The starting design was an 86-residue minibinder directed at a CggR N-terminal DNA binding domain-containing protein from Euryarchaeota.

Target sequence: MIKGKNYKWKNSITKGIYREIEIIDRHIKVLKEIIVSEPIGIKRLSKNLGLSFYMTRYSLSVLEKKGLIKPSPSGAITTEKTKVFMQEVGEDLDKVIEEIQSIRRDLP

Starting binder: NEEELTEAEREELRQYVEIAKSKIEQLKENPTPNPKITEFIIEMLEEMIQGAEEDPEDALEIMRAIGPDMDDEEFYSEYYNEEDDQ

Predicted complex (target, then binder):
Amino acid sequence: MIKGKNYKWKNSITKGIYREIEIIDRHIKVLKEIIVSEPIGIKRLSKNLGLSFYMTRYSLSVLEKKGLIKPSPSGAITTEKTKVFMQEVGEDLDKVIEEIQSIRRDLP
Amino acid sequence: NEEELTEAEREELRQYVEIAKSKIEQLKENPTPNPKITEFIIEMLEEMIQGAEEDPEDALEIMRAIGPDMDDEEFYSEYYNEEDDQ
């Protein structure tokens, strides 16, 4: 698990942005693993992704609340919202990239 | 140091850690019907306690999201695949 440990953040504002990116990345990685392996249980999800059980539990809770996954007798499965979500998150991230680039251009 | 939790946040984290420790003891005395789920929940709670020491900011965020029902047997039964234990 790499959390920017090789980079010394200069201030809390930029470290905070990176932390939010790590959280989103974790949720997307969990969702992608479910897409590929569904139905899949929490223990195998944790093992496949190299995540702790409690981090995996957290992502499952978030994804379920968003309606992107649901339980089944053999573990997590995706819903019909998942395909639309994956396209929409890509589009949103493209816009976030543009905004970050704009901020950078306004700095020395 | 500007990334550190406030004192109020540190106290909140300590309270969640104490809840996790209490839940572990309760599970040891009153296991779930499926002992493999009991074992899994205890291991997860132990990871949360260790995580609170290693990365307090991340742990607090996760513990807030999961809440005091961190030992919710129904959640684990819903996302548990018994074939993973075979």
């Amino acid at each position: 698990m790499i959390k920017g440990k090789n980079y010394k953040w200069k201030n809390s504002i930029t470290k905070g942005i990176y932390r939010e990116i790590e959280i989103i990345d974790r949720h997307i990685k969990v969702l992608k693993e479910i897409i590929v392996s569904e139905p899949i249980g929490i223990k195998r999800l944790s093992k496949n992704l190299g995540l702790s059980f409690y981090m995996t539990r957290y992502s499952l809770s978030v994804l379920e609340k968003k309606g992107l996954i649901k339980p089944s007798p053999s573990g997590a499965i995706t819903t019909e919202k998942t395909k639309v979500f994956m396209q929409e998150v890509g589009e949103d991230l493209d816009k976030v990239i543009e905004e970050i680039q704009s901020i950078r251009r306004d700095l020395p | 140091n500007e990334e550190e939790l406030t004192e109020a946040e540190r106290e909140e984290l300590r309270q969640y850690v104490e809840i996790a420790k209490s839940k572990i003891e309760q599970l040891k005395e009153n296991p779930t019907p499926n002992p493999k789920i009991t074992e899994f929940i205890i291991e997860m709670l132990e990871e949360m306690i260790q995580g609170a020491e290693e990365d307090p900011e991340d742990a607090l965020e996760i513990m807030r999201a999961i809440g005091p029902d961190m030992d919710d047997e129904e959640f684990y039964s819903e996302y548990y695949n018994e074939e993973d234990d075979q």

All structures and binding changes described here were computed, and none was measured experimentally.

The binder's second helix lay against target Phe53 and Tyr54, its third ran past target Tyr58, and its fourth set Tyr79 among target Leu60, Glu64 and Pro71. Its acidic tail paired with target Lys43 and Arg44. Each step mutated the template, meaning the best binder so far.

## Step 1: Tyr79 to His

Mutating Tyr79 to His in the fourth helix reduced predicted binding. Histidine kept the hydrogen bonds to target Ile42 and Glu64 but lost tyrosine's contacts with Leu60, Ile69, Lys70 and Ala76. The smaller ring probably left this largely nonpolar site underfilled, and the mutation was dropped.

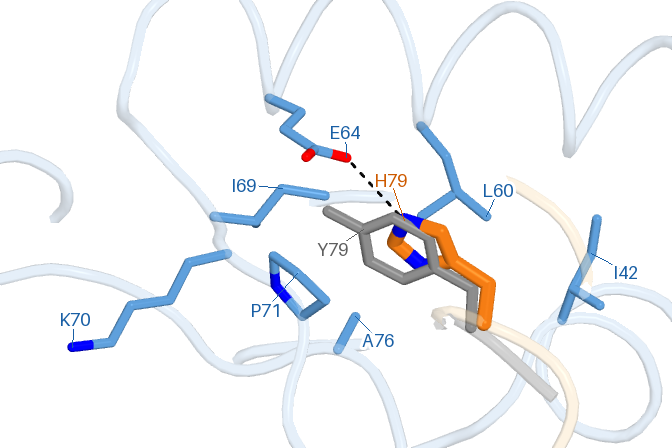
Tyr79 to His, with the old side chain gray, the new one orange, and target residues including Ile42, Leu60, Glu64 and Pro71 blue. Dashes in these pictures mark polar contacts in a single prediction; the description keeps to bonds found in a majority of the models.

## Step 2: Glu43 to Trp and Asp84 to Tyr

Glu43 to Trp in the second helix, with Asp84 to Tyr in the tail, came out behind in the prediction and was discarded. Tryptophan kept contact with target Phe53 and added Lys43. However, Tyr84 gave up the salt bridge to target Arg44, and binder Asp85 lost its own to Lys43. Those losses may have outweighed the added contact.

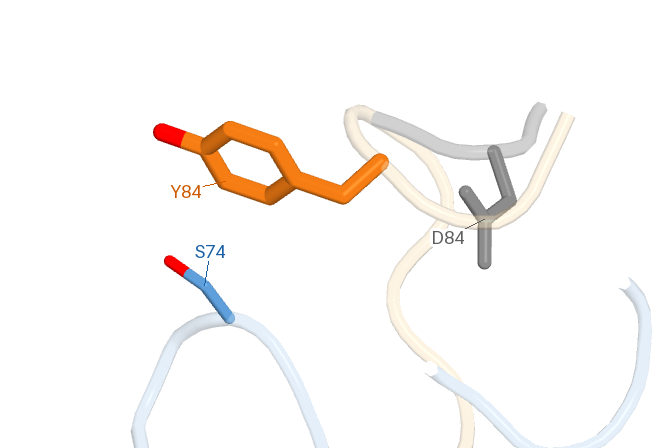
Asp84 to Tyr near target Ser74, with the old binder laid onto the new pose.

## Step 3: Ala65 to Tyr

Changing Ala65 to Tyr in the third helix improved predicted binding. Alanine had touched only target Tyr58, whereas tyrosine also reached Ser61 and Val62, probably covering surface that a methyl group could not. Binder Asp69 also gained a backbone hydrogen bond to target Arg57. This design became the template.

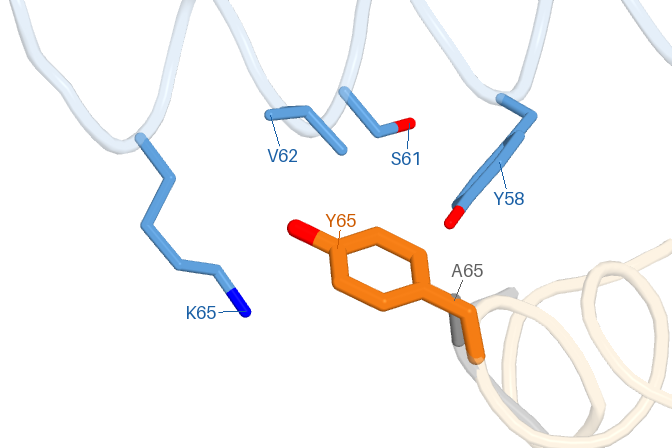
Ala65 to Tyr beside target Tyr58, Ser61, Val62 and Lys65.

## Step 4: Glu78 to Arg

Predicted binding was essentially unchanged by Glu78 to Arg in the fourth helix. Glutamate had sat near the like charge of target Glu64, and arginine formed a salt bridge there while still touching Pro71. The contacts do not explain why this brought no benefit. The template kept Glu78.

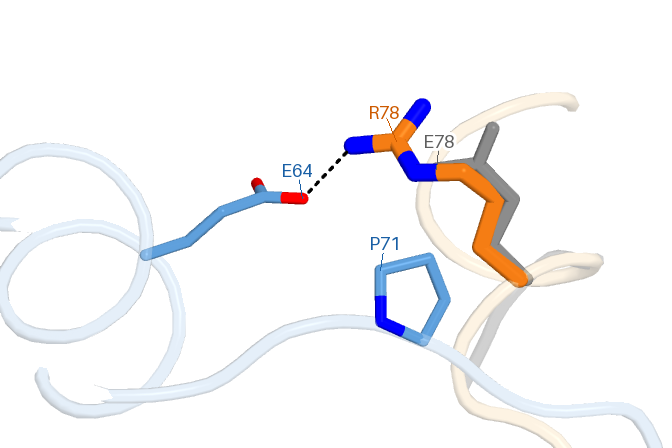
Glu78 to Arg beside target Glu64 and Pro71.

## Step 5: Asp84 to Glu

The tail mutation Asp84 to Glu left predicted affinity about the same and was not adopted. The salt bridge to target Arg44 gave way to hydrogen bonds with the backbone of Gly41 and Arg44, apparently an even trade.

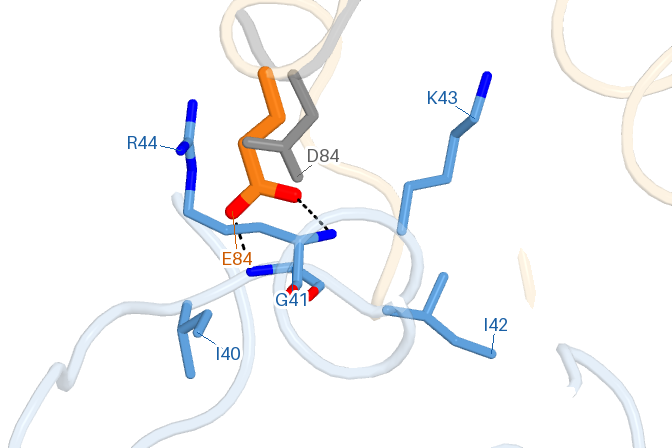
Asp84 to Glu beside target Ile40 through Arg44.

## Step 6: Asp58 to Leu and Ile66 to Thr

Together, Asp58 to Leu and Ile66 to Thr in the third helix were predicted to strengthen binding. Position 58 exchanged salt bridges with target Lys5, Arg19 and Arg26 for nonpolar contact with Ile23. Thr66 only grazed target Arg57, where isoleucine had rested, while binder Met44 and Met70 now met that arginine. Burying nonpolar surface can be worth more than exposed salt bridges, although neither mutation was tested alone. Both entered the template.

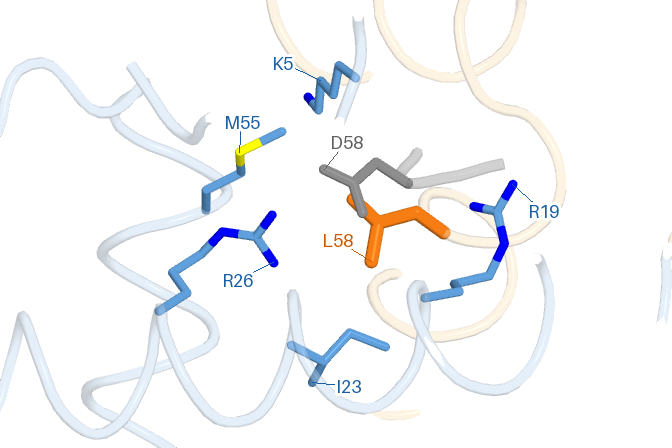
Asp58 to Leu among target Lys5, Arg19, Ile23, Arg26 and Met55.

## Step 7: Glu3 to Ser and Met70 to Lys

With the loop mutations Glu3 to Ser and Met70 to Lys, the design was less likely to bind, by the model. Serine lost glutamate's contact with target Ser12 and its salt bridge to Lys15. Lysine only brushed target Arg57, where methionine had lain, perhaps because the positive charges repelled. Neither was kept.

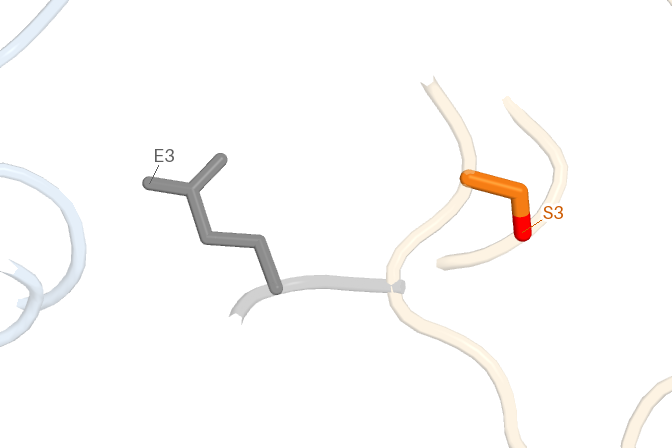
Glu3 to Ser, with the old binder laid onto the new pose and no target residue near enough to draw.

## Step 8: Glu3 to Tyr and Glu47 to Asn

Predicted affinity was lower after Glu3 to Tyr and Glu47 to Asn, so the template stood. Tyr3 still touched target Ser12 but lost the Lys15 salt bridge. In the second helix, Glu47 had hydrogen-bonded to the backbone of target Phe53 and Tyr54, while the shorter, neutral asparagine bonded only to Phe53. Either loss could have mattered.

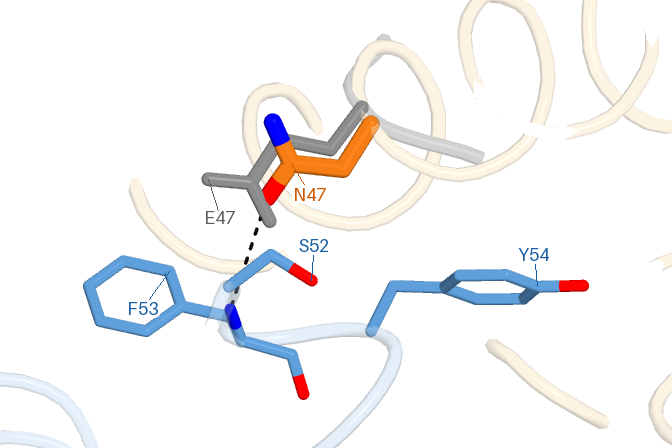
Glu47 to Asn beside target Ser52, Phe53 and Tyr54.

## Step 9: Glu43 to Ser

On its own, Glu43 to Ser was predicted to weaken binding and was set aside. Glutamate had leaned against target Phe53, which serine scarcely reached. This suggests that a charged side chain can contribute through its carbon stem.

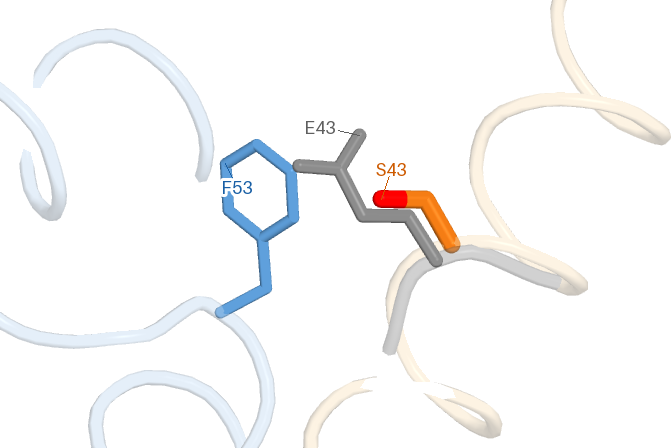
Glu43 to Ser beside target Phe53.

## Step 10: Glu61 to Ile and Tyr76 to Asp

Glu61 to Ile in the third helix and Tyr76 to Asp in the fourth came out ahead in the prediction. Position 61 gave up a hydrogen bond to target Tyr58 and settled against Arg19 and Ile23, extending the nonpolar patch beside binder Leu58. Asp76 replaced tyrosine's hydrogen bond to target Arg57 with a salt bridge. Either or both may have helped, and the pair was carried forward.

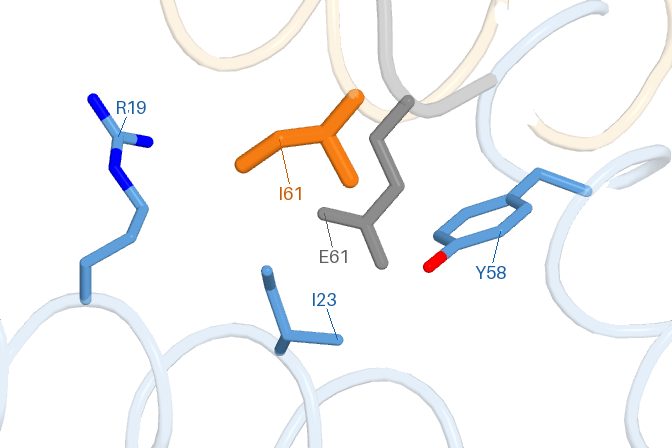
Glu61 to Ile among target Arg19, Ile23 and Tyr58.

## Step 11: Glu4 to Asp

Glu4 to Asp, near the binder's amino terminus, made no appreciable difference to predicted binding. Glutamate had lacked a steady partner, and aspartate formed a salt bridge with target Lys15, possibly too exposed or fleeting to matter. The template kept Glu4.

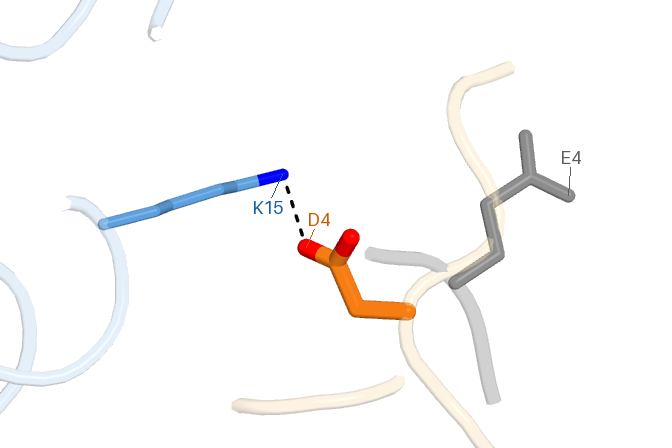
Glu4 to Asp beside target Lys15.

## Step 12: Glu4 to Asp and Tyr80 to Phe

Combining Glu4 to Asp with Tyr80 to Phe came out about level in the prediction, and neither was retained. This time Asp4 found no lasting partner, consistent with a fragile bridge. Just past the fourth helix, Phe80 rested on target Lys43 as tyrosine had.

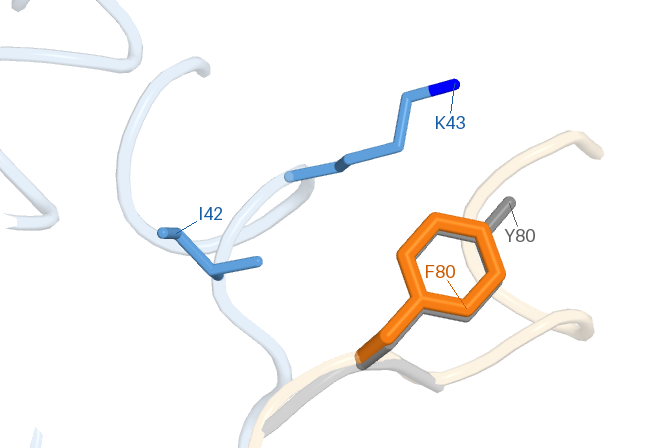
Tyr80 to Phe in the double mutant, beside target Ile42 and Lys43.

## Step 13: Tyr80 to Phe

Alone, Tyr80 to Phe left predicted binding much as it was. Either ring lay against target Lys43, suggesting that the hydroxyl contributed little. Tyr80 stayed in the template.

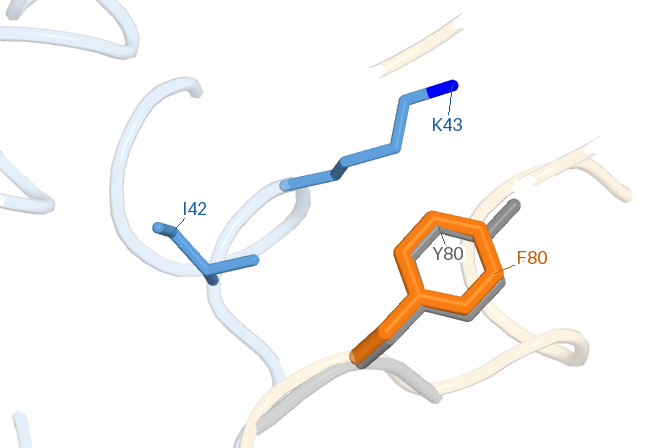
Tyr80 to Phe beside target Ile42 and Lys43.

## Step 14: Gly67 to Pro

Gly67 to Pro, in the loop after the third helix, reduced predicted binding and was rejected. Neither residue steadily touched the target. Elsewhere, binder Asp72 gained a salt bridge to target Arg57, but binder Glu47, Ile61 and Thr66 lost contact with target Tyr54, Arg19 and Tyr58, respectively. Proline's restricted backbone may have shifted the neighbouring helices.

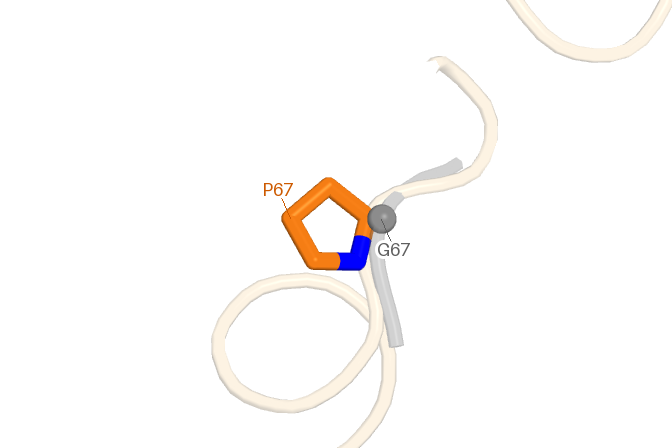
Gly67 to Pro, with no target residue near enough to draw.

## Step 15: Thr66 to Tyr and Asp84 to Ser

Thr66 to Tyr with Asp84 to Ser lowered predicted affinity, leaving the template in place. Threonine had touched target Tyr58, and tyrosine made hydrogen bonds to both Arg57 and Tyr58. Meanwhile, binder Met70 lost contact with target Tyr54 and Arg57, and Ser84 lacked the salt bridge to target Arg44. The new hydrogen bonds apparently did not compensate.

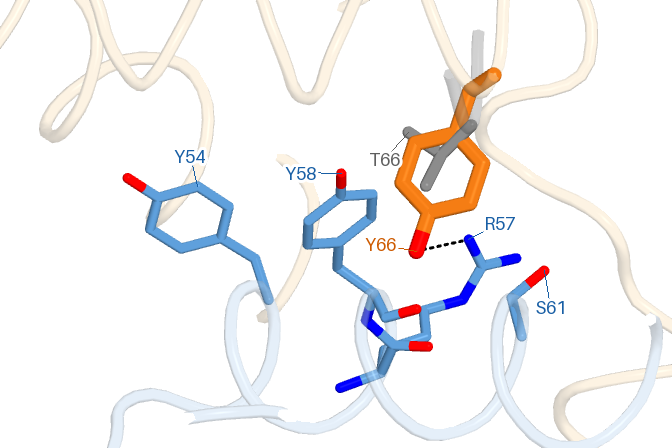
Thr66 to Tyr among target Tyr54, Arg57, Tyr58 and Ser61.

## Step 16: Gly67 to Pro and Glu83 to Asp

By the model, Gly67 to Pro with Glu83 to Asp made binding less likely, and both were dropped. Either acid at tail position 83 only skimmed target Arg44. Contacts with target Tyr54 and Tyr58 were again lost, making proline the probable cause, as it had fared similarly alone.

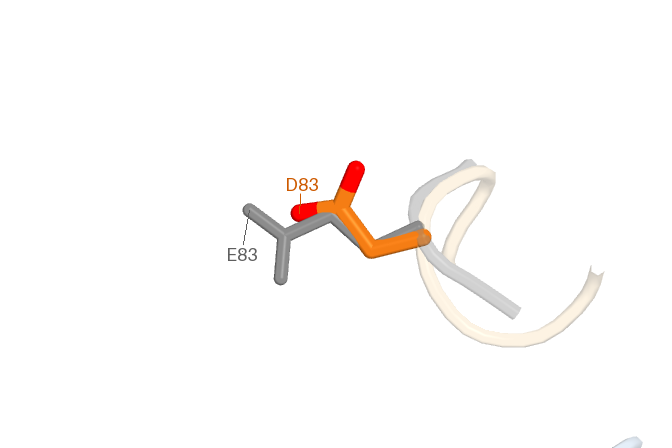
Glu83 to Asp, with no target residue near enough to draw.

## The resulting design

The best design was the template from step 10, carrying Asp58 to Leu, Glu61 to Ile, Ala65 to Tyr, Ile66 to Thr and Tyr76 to Asp. Its predicted binding was far better than that of the start, and its interface was modelled with confidence.

Final binder: NEEELTEAEREELRQYVEIAKSKIEQLKENPTPNPKITEFIIEMLEEMIQGAEEDPELALIIMRYTGPDMDDEEFDSEYYNEEDDQ

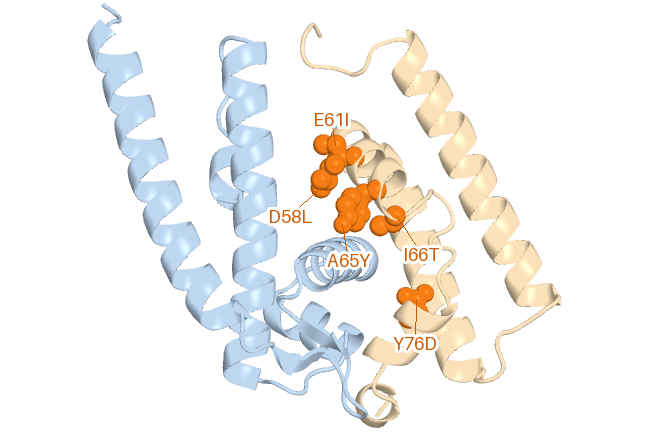
The final complex, with the target pale blue, the binder pale orange and the mutated side chains as orange spheres.

Against this target, the predictions favor nonpolar side chains at binder positions 58 and 61, facing target Ile23, and an acid at 76, facing target Arg57, although each arrived in a paired mutation. Single mutations support tyrosine at 65 over target Tyr58, Ser61 and Val62, tyrosine at 79 between target Leu60 and Pro71, and glutamate at 43 against target Phe53. Either tyrosine or phenylalanine serves at 80.

Less directly, the predictions favor keeping binder Glu3, Glu47, Met70 and an acidic tail beside target Lys43 and Arg44. They disfavor proline at 67, smaller side chains at 43 or 79, and added bulk that comes at the expense of existing contacts.